The target is the regulatory protein RecX from Aestuariibacter, possibly a single domain of it.

Target sequence: MSESPSENDRKIITHAITHLLSRREHSQKELLQKLLAKGHSQALCEEQIEKFVERNIQSNLRFAESLIRSKVSKGQGELRALNALREHGVSDNDIQTAMYEVAPDWFALASQVRQKKYGANIPDDWSTKQKQSRFLQYRGFTLEQIRFAFQRES

Starting binder, the first parent sequence: MEEEIIDKAIEILKNFEDESFDSQKDKLIELLDKLDGELFKALKEILDGIPEDDPDARAQLKRLIELFLRIAKAEAKAQQ

In silico complex, binder last:
């Protein structure tokens, strides 16, 4: 017996999701966007994604943990990580859990990023501090993390 | 029983460090030996064949193994 067009599309979508997840974690939103770009029906994509969610093969929590680790490795700060997770539709609860599980030291990271770019010396003049602070703001660090990056280690 | 072994294998994969890869690979093979099925035989072959000096291939094959372990866990759970 031949499969219906919908049954065939479901198999194609299932294989596509498996392929994407074999490369890395993906958010549900990211999976949907990629499948729609390939021309698949939105209703069938959502149906198949939900099956992967229910089976814990796709996880927004694991995606969030992976994204946070990626931001840390690239020297990007907490605000950039939060903005990216929210843009991916990750819930506040999953964001909280992922931050707790990864436990990134954003304060130490801000200091390391400053030192890598400008050296270990702590500038005394306002103009130099402002330039370095703007860079750290651009990288996504909070004001408190930036202040910490200018403190001497005791 | 099968779910517990799969969970332990996934935990080893989550905590992989490049320096400990050979030790962690041996632990994974030991766990997979306790599981019956063609999938687990194939995963052991993939794991055994991971090149030691290719970090990108290592990372990719680790991800593949993790994905199929999660699929196998879901199938084992459905047969309860």
């Amino acid at each position: 017996m031949s499969e219906s067009p919908s049954e065939n599309d479901r198999k194609i979508i299932t294989h596509a999701i498996t392929h994407l997840l074999s490369r890395r974690e993906h958010s549900q939103k990211e999976l949907l966007q990629k499948l729609l770009a390939k021309g698949h029906s939105q209703a069938l994509c959502e149906e198949q994604i939900e099956k992967f969610v229910e089976r814990n093969i796709q996880s927004n929590l694991r995606f969030a943990e992976s994204l946070i680790r990626s931001k840390v490795s690239k020297g990007q700060g907490e605000l950039r990580a939060l903005n990216a997770l929210r843009e991916h539709g990750v819930s506040d609860n999953d964001i909280q859990t992922a931050m707790y599980e990864v436990a990134p030291d954003w304060f130490a990271l801000a200091s390391q990023v400053r030192q890598k770019k400008y050296g270990a010396n702590i500038p005394d003049d306002w103009s130099t501090k402002q330039k370095q602070s703007r860079f750290l703001q651009y990288r996504g660090f909070t004001l408190e993390q930036i202040r910490f990056a200018f403190q001497r280690e005791s | 029983m099968e779910e517990e072994i799969i969970d332990k294998a996934i935990e080893i994969l989550k905590n992989f460090e490049d320096e400990s890869f050979d030790s962690q690979k041996d632990k994974l093979i030991e766990l997979l030996d306790k599981l019956d099925g063609e999938l687990f035989k194939a995963l052991k072959e993939i794991l055994d064949g991971i090149p030691e000096d290719d970090p990108d291939a290592r990372a990719q094959l680790k991800r593949l193994i993790e994905l199929f372990l999660r699929i196998a866990k879901a199938e084992a759970k459905a047969q309860q």

Every structure and every effect on binding described here was computed, with a model predicting the complexes and judging their interfaces; nothing was measured, and whether any of these designs really binds is unknown.

I'd welcome your opinion on whether A74T pushes the affinity of the binder up or down.

Prediction: Down, by a wide margin. A74 sits on the binder's helix 4, where its small side chain rests against the target's R55. With T74 the model no longer settles on a reliable placement. Threonine is bulkier and more polar, so a likely reason is that the spot has little room to spare. The parent sequence keeps A74.

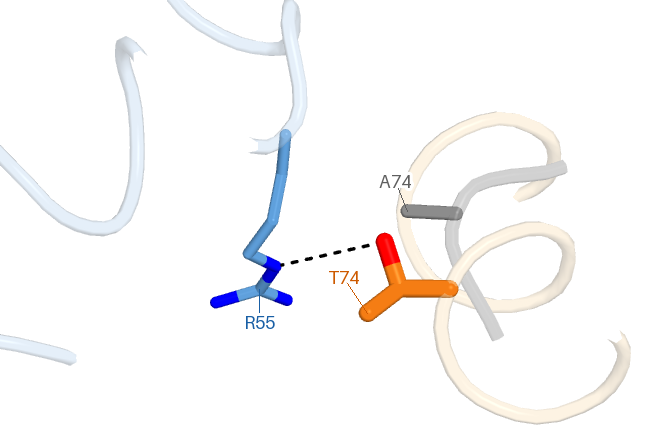
Close-up of A74T, with the old side chain in gray, the new one in orange and the target's R55 in blue. In every panel, a dashed line is a polar contact in that particular model; the text goes by what most predictions agree on, which may be fewer bonds.

Is binding to the target enhanced by the G49K variant?

Prediction: Yes, enhanced. Position 49 is on the binder's helix 3, and neither the glycine nor the lysine keeps a steady contact with the target, so the contacts don't explain the gain. Glycine is the more flexible residue, and lysine may simply steady the helix. K49 enters the parent sequence.

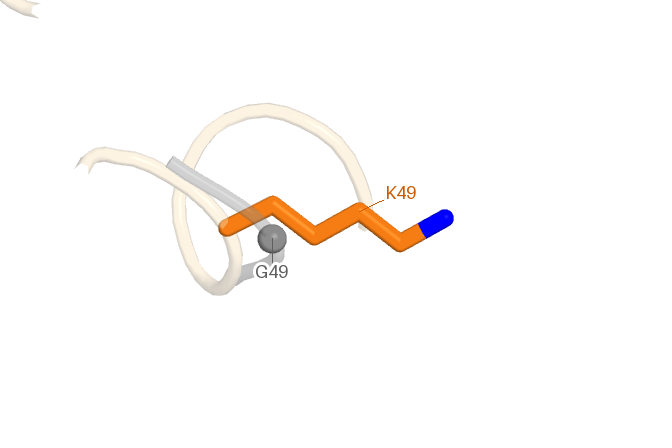
Close-up of G49K; no target residue is close enough to be drawn.

I would appreciate it if you could let me know whether the I46E substitution tends to improve or spoil binding to the target.

Prediction: It tends to spoil it. I46 is on helix 3 of the binder, and in this pose it has no lasting contact with the target; E46 has none either. The interface therefore offers no direct explanation for the loss. I46 stays in the parent sequence.

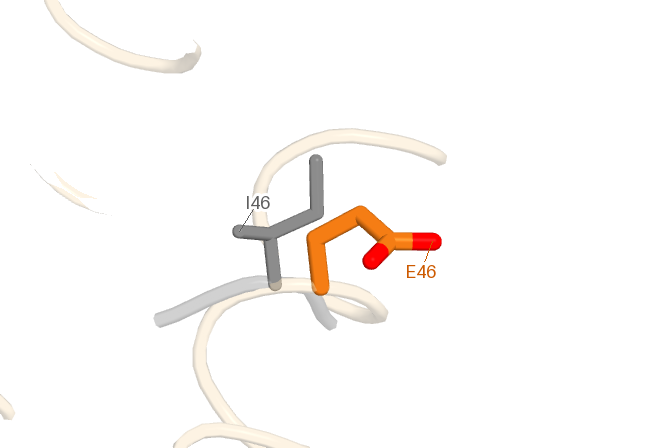
Close-up of I46E; no target residue is close enough to be drawn.

Would the R63F variant be a stronger or a weaker candidate for binding the target?

Prediction: Weaker, it seems, and much so. On helix 4, the side chain of R63 hydrogen-bonds to the backbone of the target's L21, lies against R24 and E25, and forms a salt bridge with E25. Phenylalanine has no charge and cannot hydrogen-bond through its side chain, which probably accounts for the loss; the model finds no trustworthy pose for it. R63 is retained.

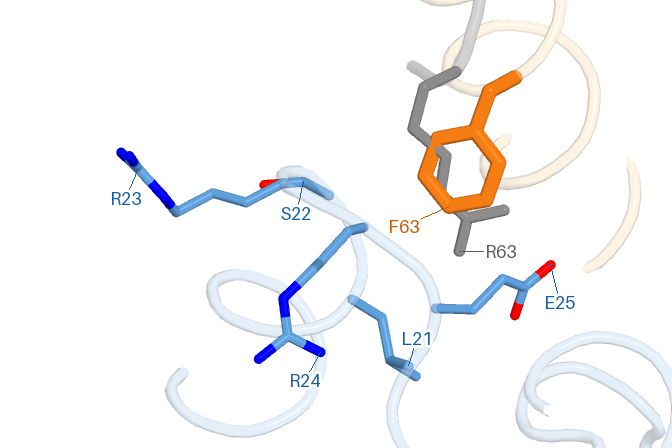
Close-up of R63F, with the target's L21, S22, R23, R24 and E25.

I'd welcome your opinion on whether Q60D pushes the affinity of the binder up or down.

Prediction: Down, and steeply. Q60, on helix 4, only grazes the target's S22 and R23. Aspartate's negative charge might be expected to suit R23, yet the predicted pose becomes unreliable. Charge alone does not account for this, and the contacts give no clear reason. The parent sequence is unchanged.

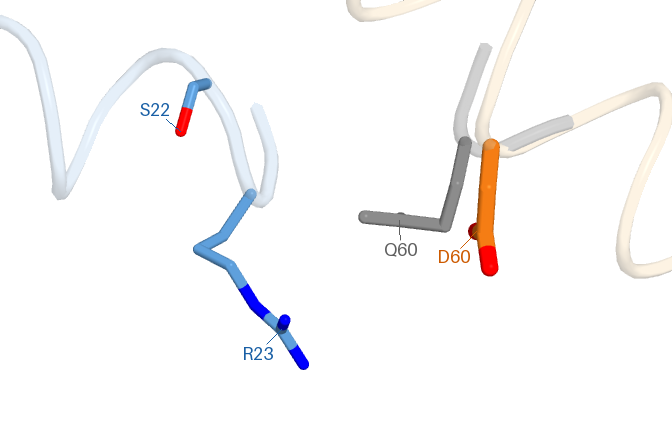
Close-up of Q60D, with the target's S22 and R23.

Is binding to the target enhanced by the L67W variant?

Prediction: No, strongly diminished. L67 lies on helix 4 and nestles against the target's L21 and S22. Tryptophan is also greasy but far larger, and the model cannot place the variant with confidence. Excess bulk is the likeliest reason. L67 remains.

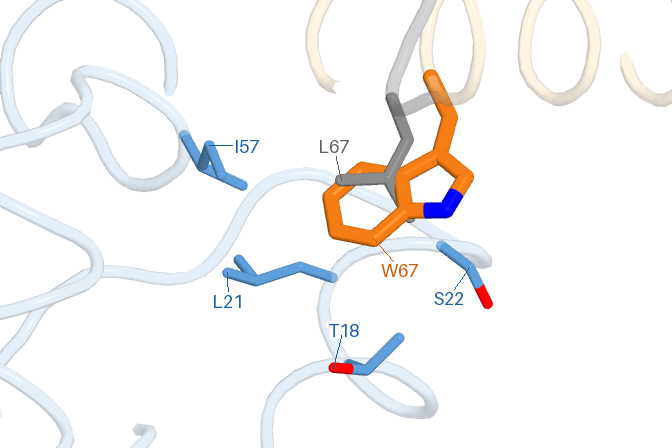
Close-up of L67W, with the target's T18, L21, S22 and I57.

I would appreciate it if you could let me know whether the I71Y substitution tends to improve or spoil binding to the target.

Prediction: It tends to improve it. I71, on helix 4, touches the target's I57. Y71 keeps that contact, adds T18 and F52, and hydrogen-bonds to T18. The binder also shifts: E38 now meets K11, L39 meets F52 and A42 meets T18, while R63 loses its packing against E25, and E66 moves away from that like-charged residue. Tyrosine's aromatic ring and polar hydroxyl plausibly suit this mixed patch, though the shift may share the credit. Y71 joins K49 in the parent sequence.

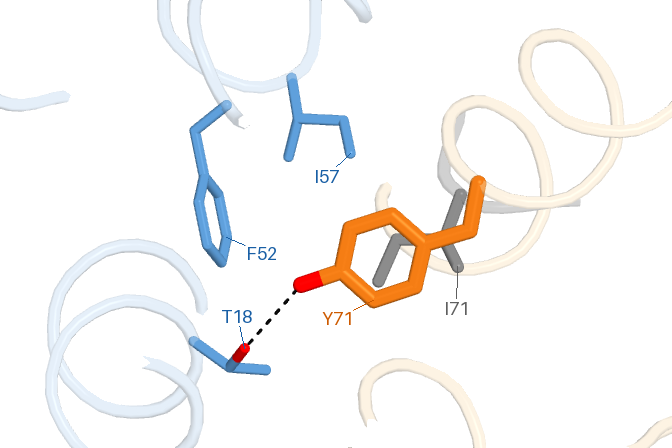
Close-up of I71Y, with the target's T18, F52 and I57.

Would the E38D variant be a stronger or a weaker candidate for binding the target?

Prediction: Neither; it seems equivalent. E38, on helix 3, lies against the target's K11. D38 does the same and forms a salt bridge with it, but the one between the binder's R63 and the target's E25 disappears. Both acids carry the negative charge that suits a lysine, which may be why little changes. The mutation is not carried forward.

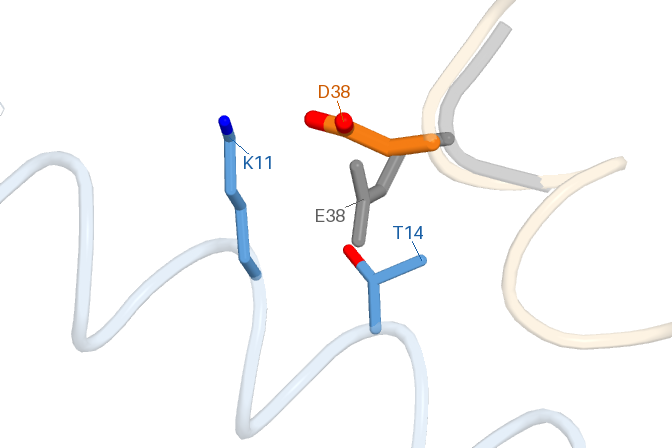
Close-up of E38D, with the target's K11 and T14.

I'd welcome your opinion on whether E45V pushes the affinity of the binder up or down.

Prediction: Down. E45, on helix 3, hydrogen-bonds to the target's H15 and rests against it. V45 has no steady contact, and the binder moves: E38, L39 and A42 lose K11, F52 and T18, while Q60 gains a hydrogen bond to the backbone of S22. Valine's side chain cannot hydrogen-bond, a probable cause of the loss. E45 stays.

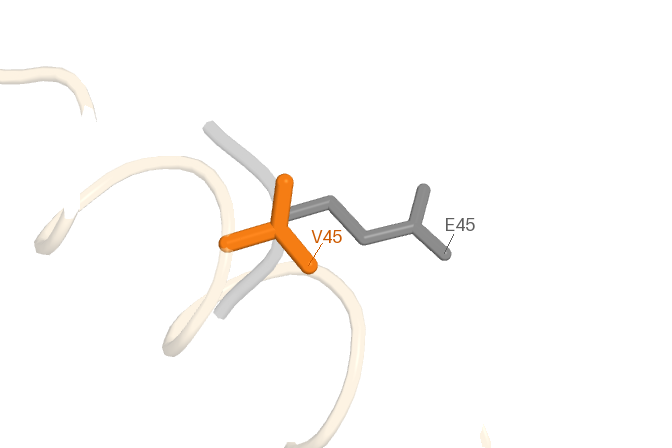
Close-up of E45V, the old binder laid onto the new pose; no target residue is close enough to be drawn.

Is binding to the target enhanced by the R63H variant?

Prediction: No, diminished. H63 keeps the arginine's hydrogen bond to the backbone of the target's L21 and still touches S22 and R24. It also touches E25, but without the salt bridge that R63 makes there. Histidine carries a positive charge less dependably than arginine, which may explain the drop. The parent sequence keeps R63.

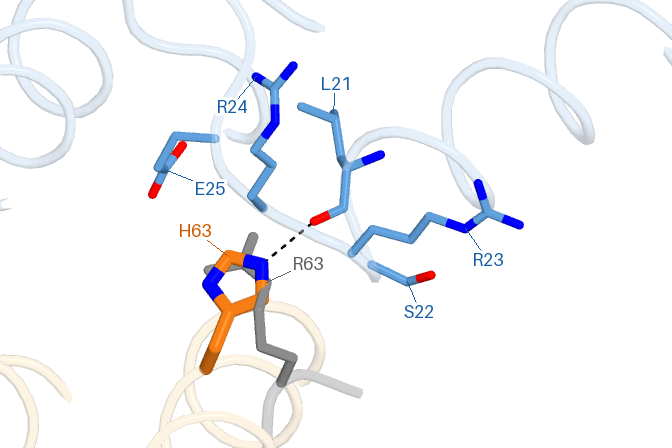
Close-up of R63H, with the target's L21, S22, R23, R24 and E25.

I would appreciate it if you could let me know whether the I46Q substitution tends to improve or spoil binding to the target.

Prediction: It tends to spoil it, badly. Since the arrival of Y71, I46 on helix 3 has been in touch with the target's T18, H19 and S22. Q46 holds none of them, and the binder shifts, so that E38, L39 and A42 lose their contacts too. These losses fit the result, but they cannot all be pinned on the glutamine itself. I46 is kept.

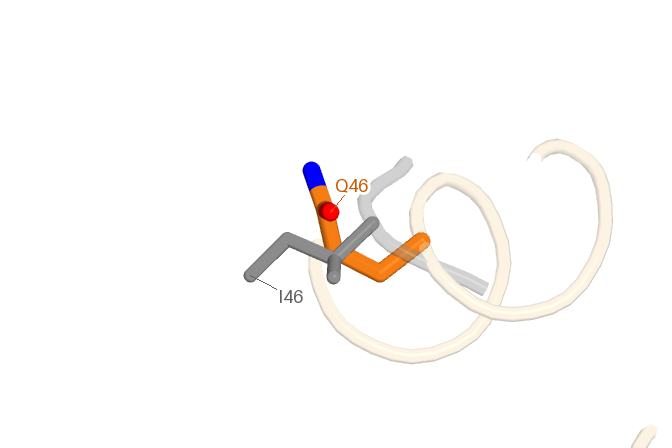
Close-up of I46Q, the old binder laid onto the new pose; no target residue is close enough to be drawn.

Would the E45A variant be a stronger or a weaker candidate for binding the target?

Prediction: Weaker, it seems. As with valine, the helix 3 hydrogen bond to the target's H15 is gone, A45 finds no steady partner, and the binder shifts away from K11, F52 and T18. Alanine's side chain cannot hydrogen-bond either, so the same inference holds. E45 stays in the parent sequence.

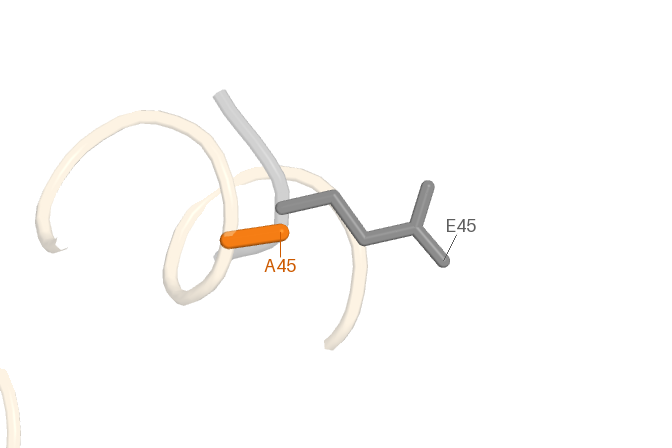
Close-up of E45A, the old binder laid onto the new pose; no target residue is close enough to be drawn.

I'd welcome your opinion on whether Q60E pushes the affinity of the binder up or down.

Prediction: Down, sharply. Q60, on helix 4, makes only slight contact with the target's S22, whereas E60 forms a salt bridge with R23. That looks like a gain on paper, so the visible contacts do not explain the fall. As with aspartate, an attractive charge pairing is not enough here. Q60 remains.

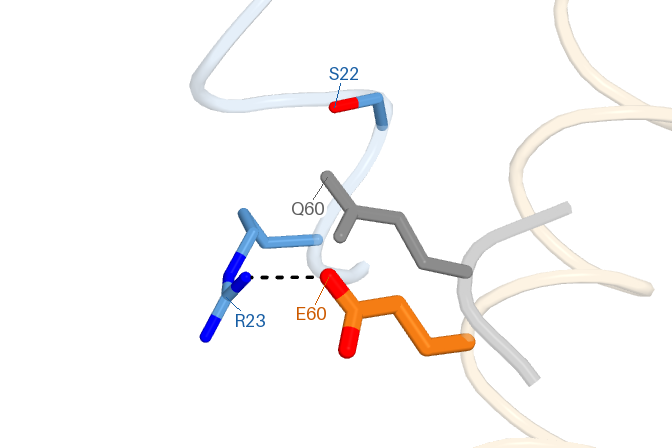
Close-up of Q60E, with the target's S22 and R23.

Is binding to the target enhanced by the A74D variant?

Prediction: No, severely diminished. A74 still sits against the target's R55 from helix 4. Aspartate carries a charge opposite to arginine's, yet the model loses its confident placement. Threonine fared just as poorly here, so the shared problem may be size: both are larger than alanine. A74 is retained.

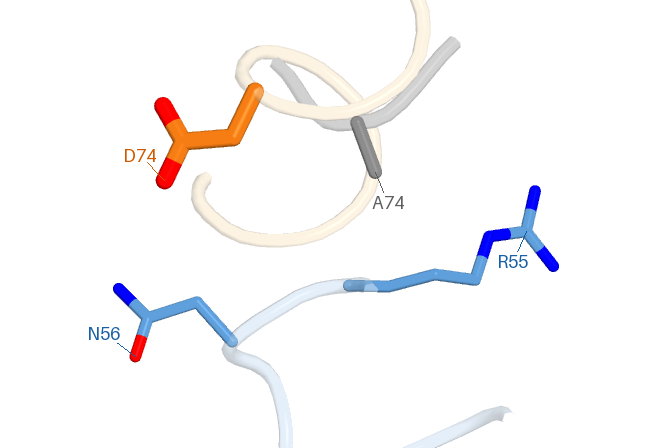
Close-up of A74D, the variant laid onto the earlier design's pose, with the target's R55 and N56.

I would appreciate it if you could let me know whether the R63Q substitution tends to improve or spoil binding to the target.

Prediction: It tends to spoil it, heavily. R63, on helix 4, has a hydrogen bond to the backbone of the target's L21 and a salt bridge with E25. Glutamine can hydrogen-bond but has no charge to offer E25, a reasonable explanation for the loss, and no dependable pose emerges. R63 stays.

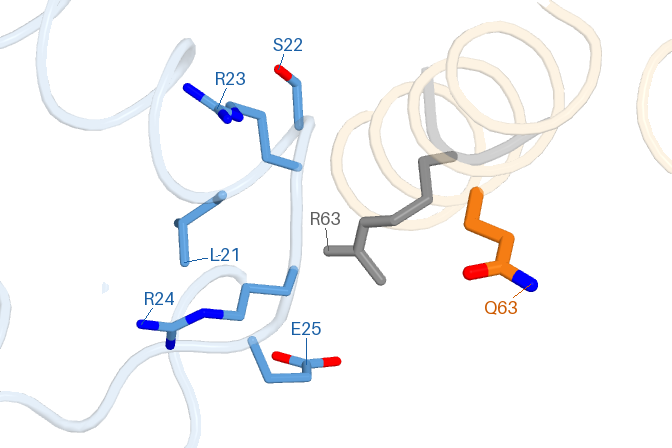
Close-up of R63Q, the variant laid onto the earlier design's pose, with the target's L21, S22, R23, R24 and E25.

Would the L67F variant be a stronger or a weaker candidate for binding the target?

Prediction: Weaker, it seems, by a large margin. F67 keeps leucine's contacts with the target's L21 and S22 and adds T18 and I57. Elsewhere, however, E38, L39 and A42 lose K11, F52 and T18, and E66 comes near the like-charged E25. The larger ring may gain its own contacts at the expense of the wider fit. L67 is kept.

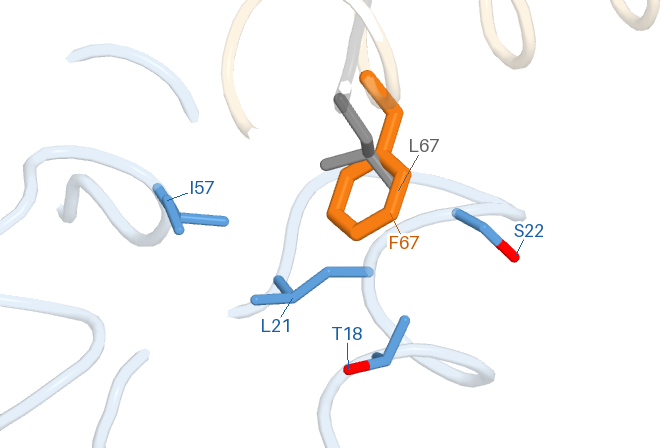
Close-up of L67F, with the target's T18, L21, S22 and I57.

I'd welcome your opinion on whether I46E, tried again now that the parent sequence carries Y71, pushes the affinity of the binder up or down.

Prediction: Up. I46 touches the target's T18, H19 and S22; E46 gives up S22 but keeps the other two and hydrogen-bonds to H19. Meanwhile R63 trades its salt bridge with E25 for contact with R23. A negatively charged side chain able to hydrogen-bond plausibly suits a histidine. In the earlier pose, position 46 had no such partner. E46 joins K49 and Y71 in the parent sequence.

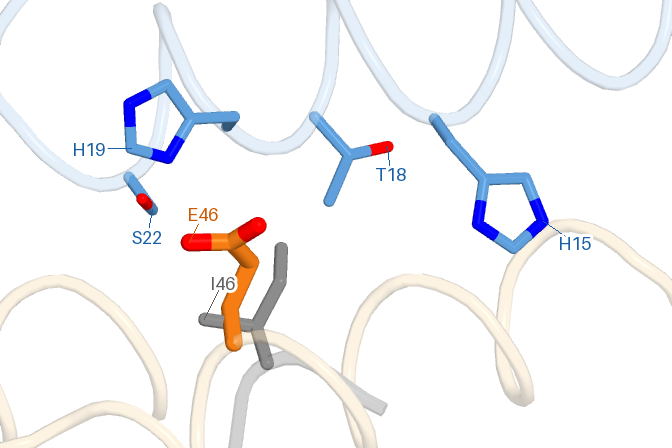
Close-up of I46E, with the target's H15, T18, H19 and S22.

Is binding to the target enhanced by the L64E variant?

Prediction: No, greatly diminished. L64, on helix 4, makes light contact with the target's S22. E64 hydrogen-bonds to H19 and touches S22, and Q60 gains contacts with S22 and R23, but the binder shifts and E38 loses K11 and H15. Replacing a greasy residue with a charged one may carry a cost that the new contacts do not repay. L64 stays.

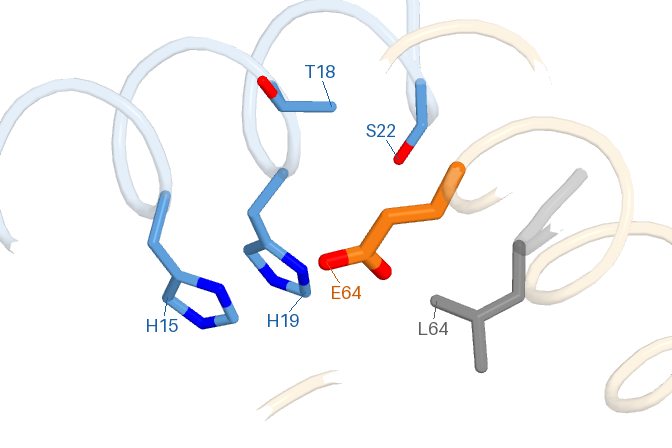
Close-up of L64E, the old binder laid onto the new pose, with the target's H15, T18, H19 and S22.

I would appreciate it if you could let me know whether the E45V substitution, repeated beside E46, tends to improve or spoil binding to the target.

Prediction: It tends to spoil it, this time by a large margin. E45 again hydrogen-bonds to the target's H15, which valine's side chain cannot do, and the model no longer offers a believable pose. The likely reason is the one inferred before. E45 is kept.

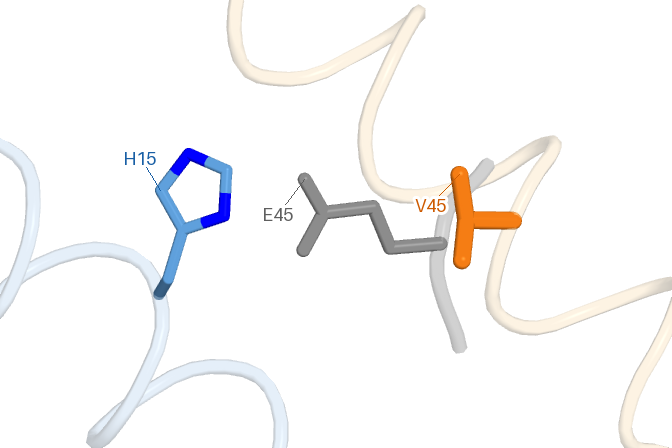
Close-up of E45V, the variant laid onto the earlier design's pose, with the target's H15.

The best design overall carries G49K/I71Y/I46E, and it is predicted to be a far stronger candidate than the starting binder.

Final sequence: MEEEIIDKAIEILKNFEDESFDSQKDKLIELLDKLDGELFKALKEELDKIPEDDPDARAQLKRLIELFLRYAKAEAKAQQ

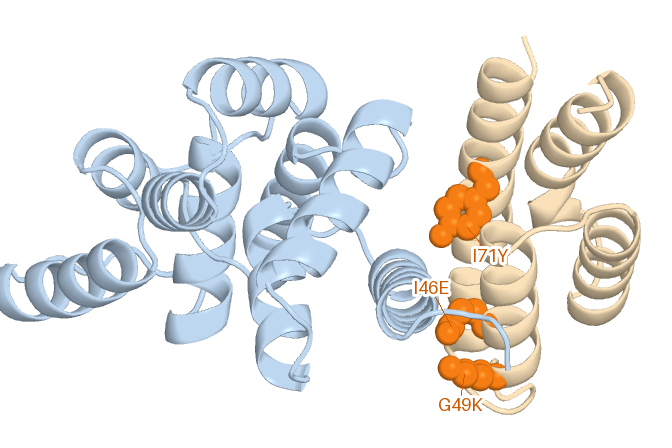
The whole final complex, with the target in pale blue, the binder in pale orange and the side chains that differ from the start as orange spheres.

What does this target want from a binder? The predictions favor two neighboring helices with different tasks. On helix 3, acidic side chains face the target's K11, H15 and H19: glutamate at 45 is preferred to valine or alanine, and position 38 accepts glutamate or aspartate. Glutamate at 46 helps only in the pose seen with Y71; before that it hurt, and glutamine failed even with Y71 present.

On helix 4, position 71 favors tyrosine over isoleucine, near T18, F52 and I57, though a shift of the whole binder came with that gain. Position 63 wants arginine beside the loop around L21 to E25; phenylalanine, histidine and glutamine all do worse. Position 67 wants leucine rather than a larger aromatic residue, and position 74 wants alanine, beside R55. Leucine at 64 and glutamine at 60 are best left alone: acids there lose heavily even when they gain contacts. Lysine at 49 helps without touching the target, for reasons the contacts do not show.

The predictions also advise against judging a mutation by its new contacts alone, since several that gain them lose more across the rest of the interface.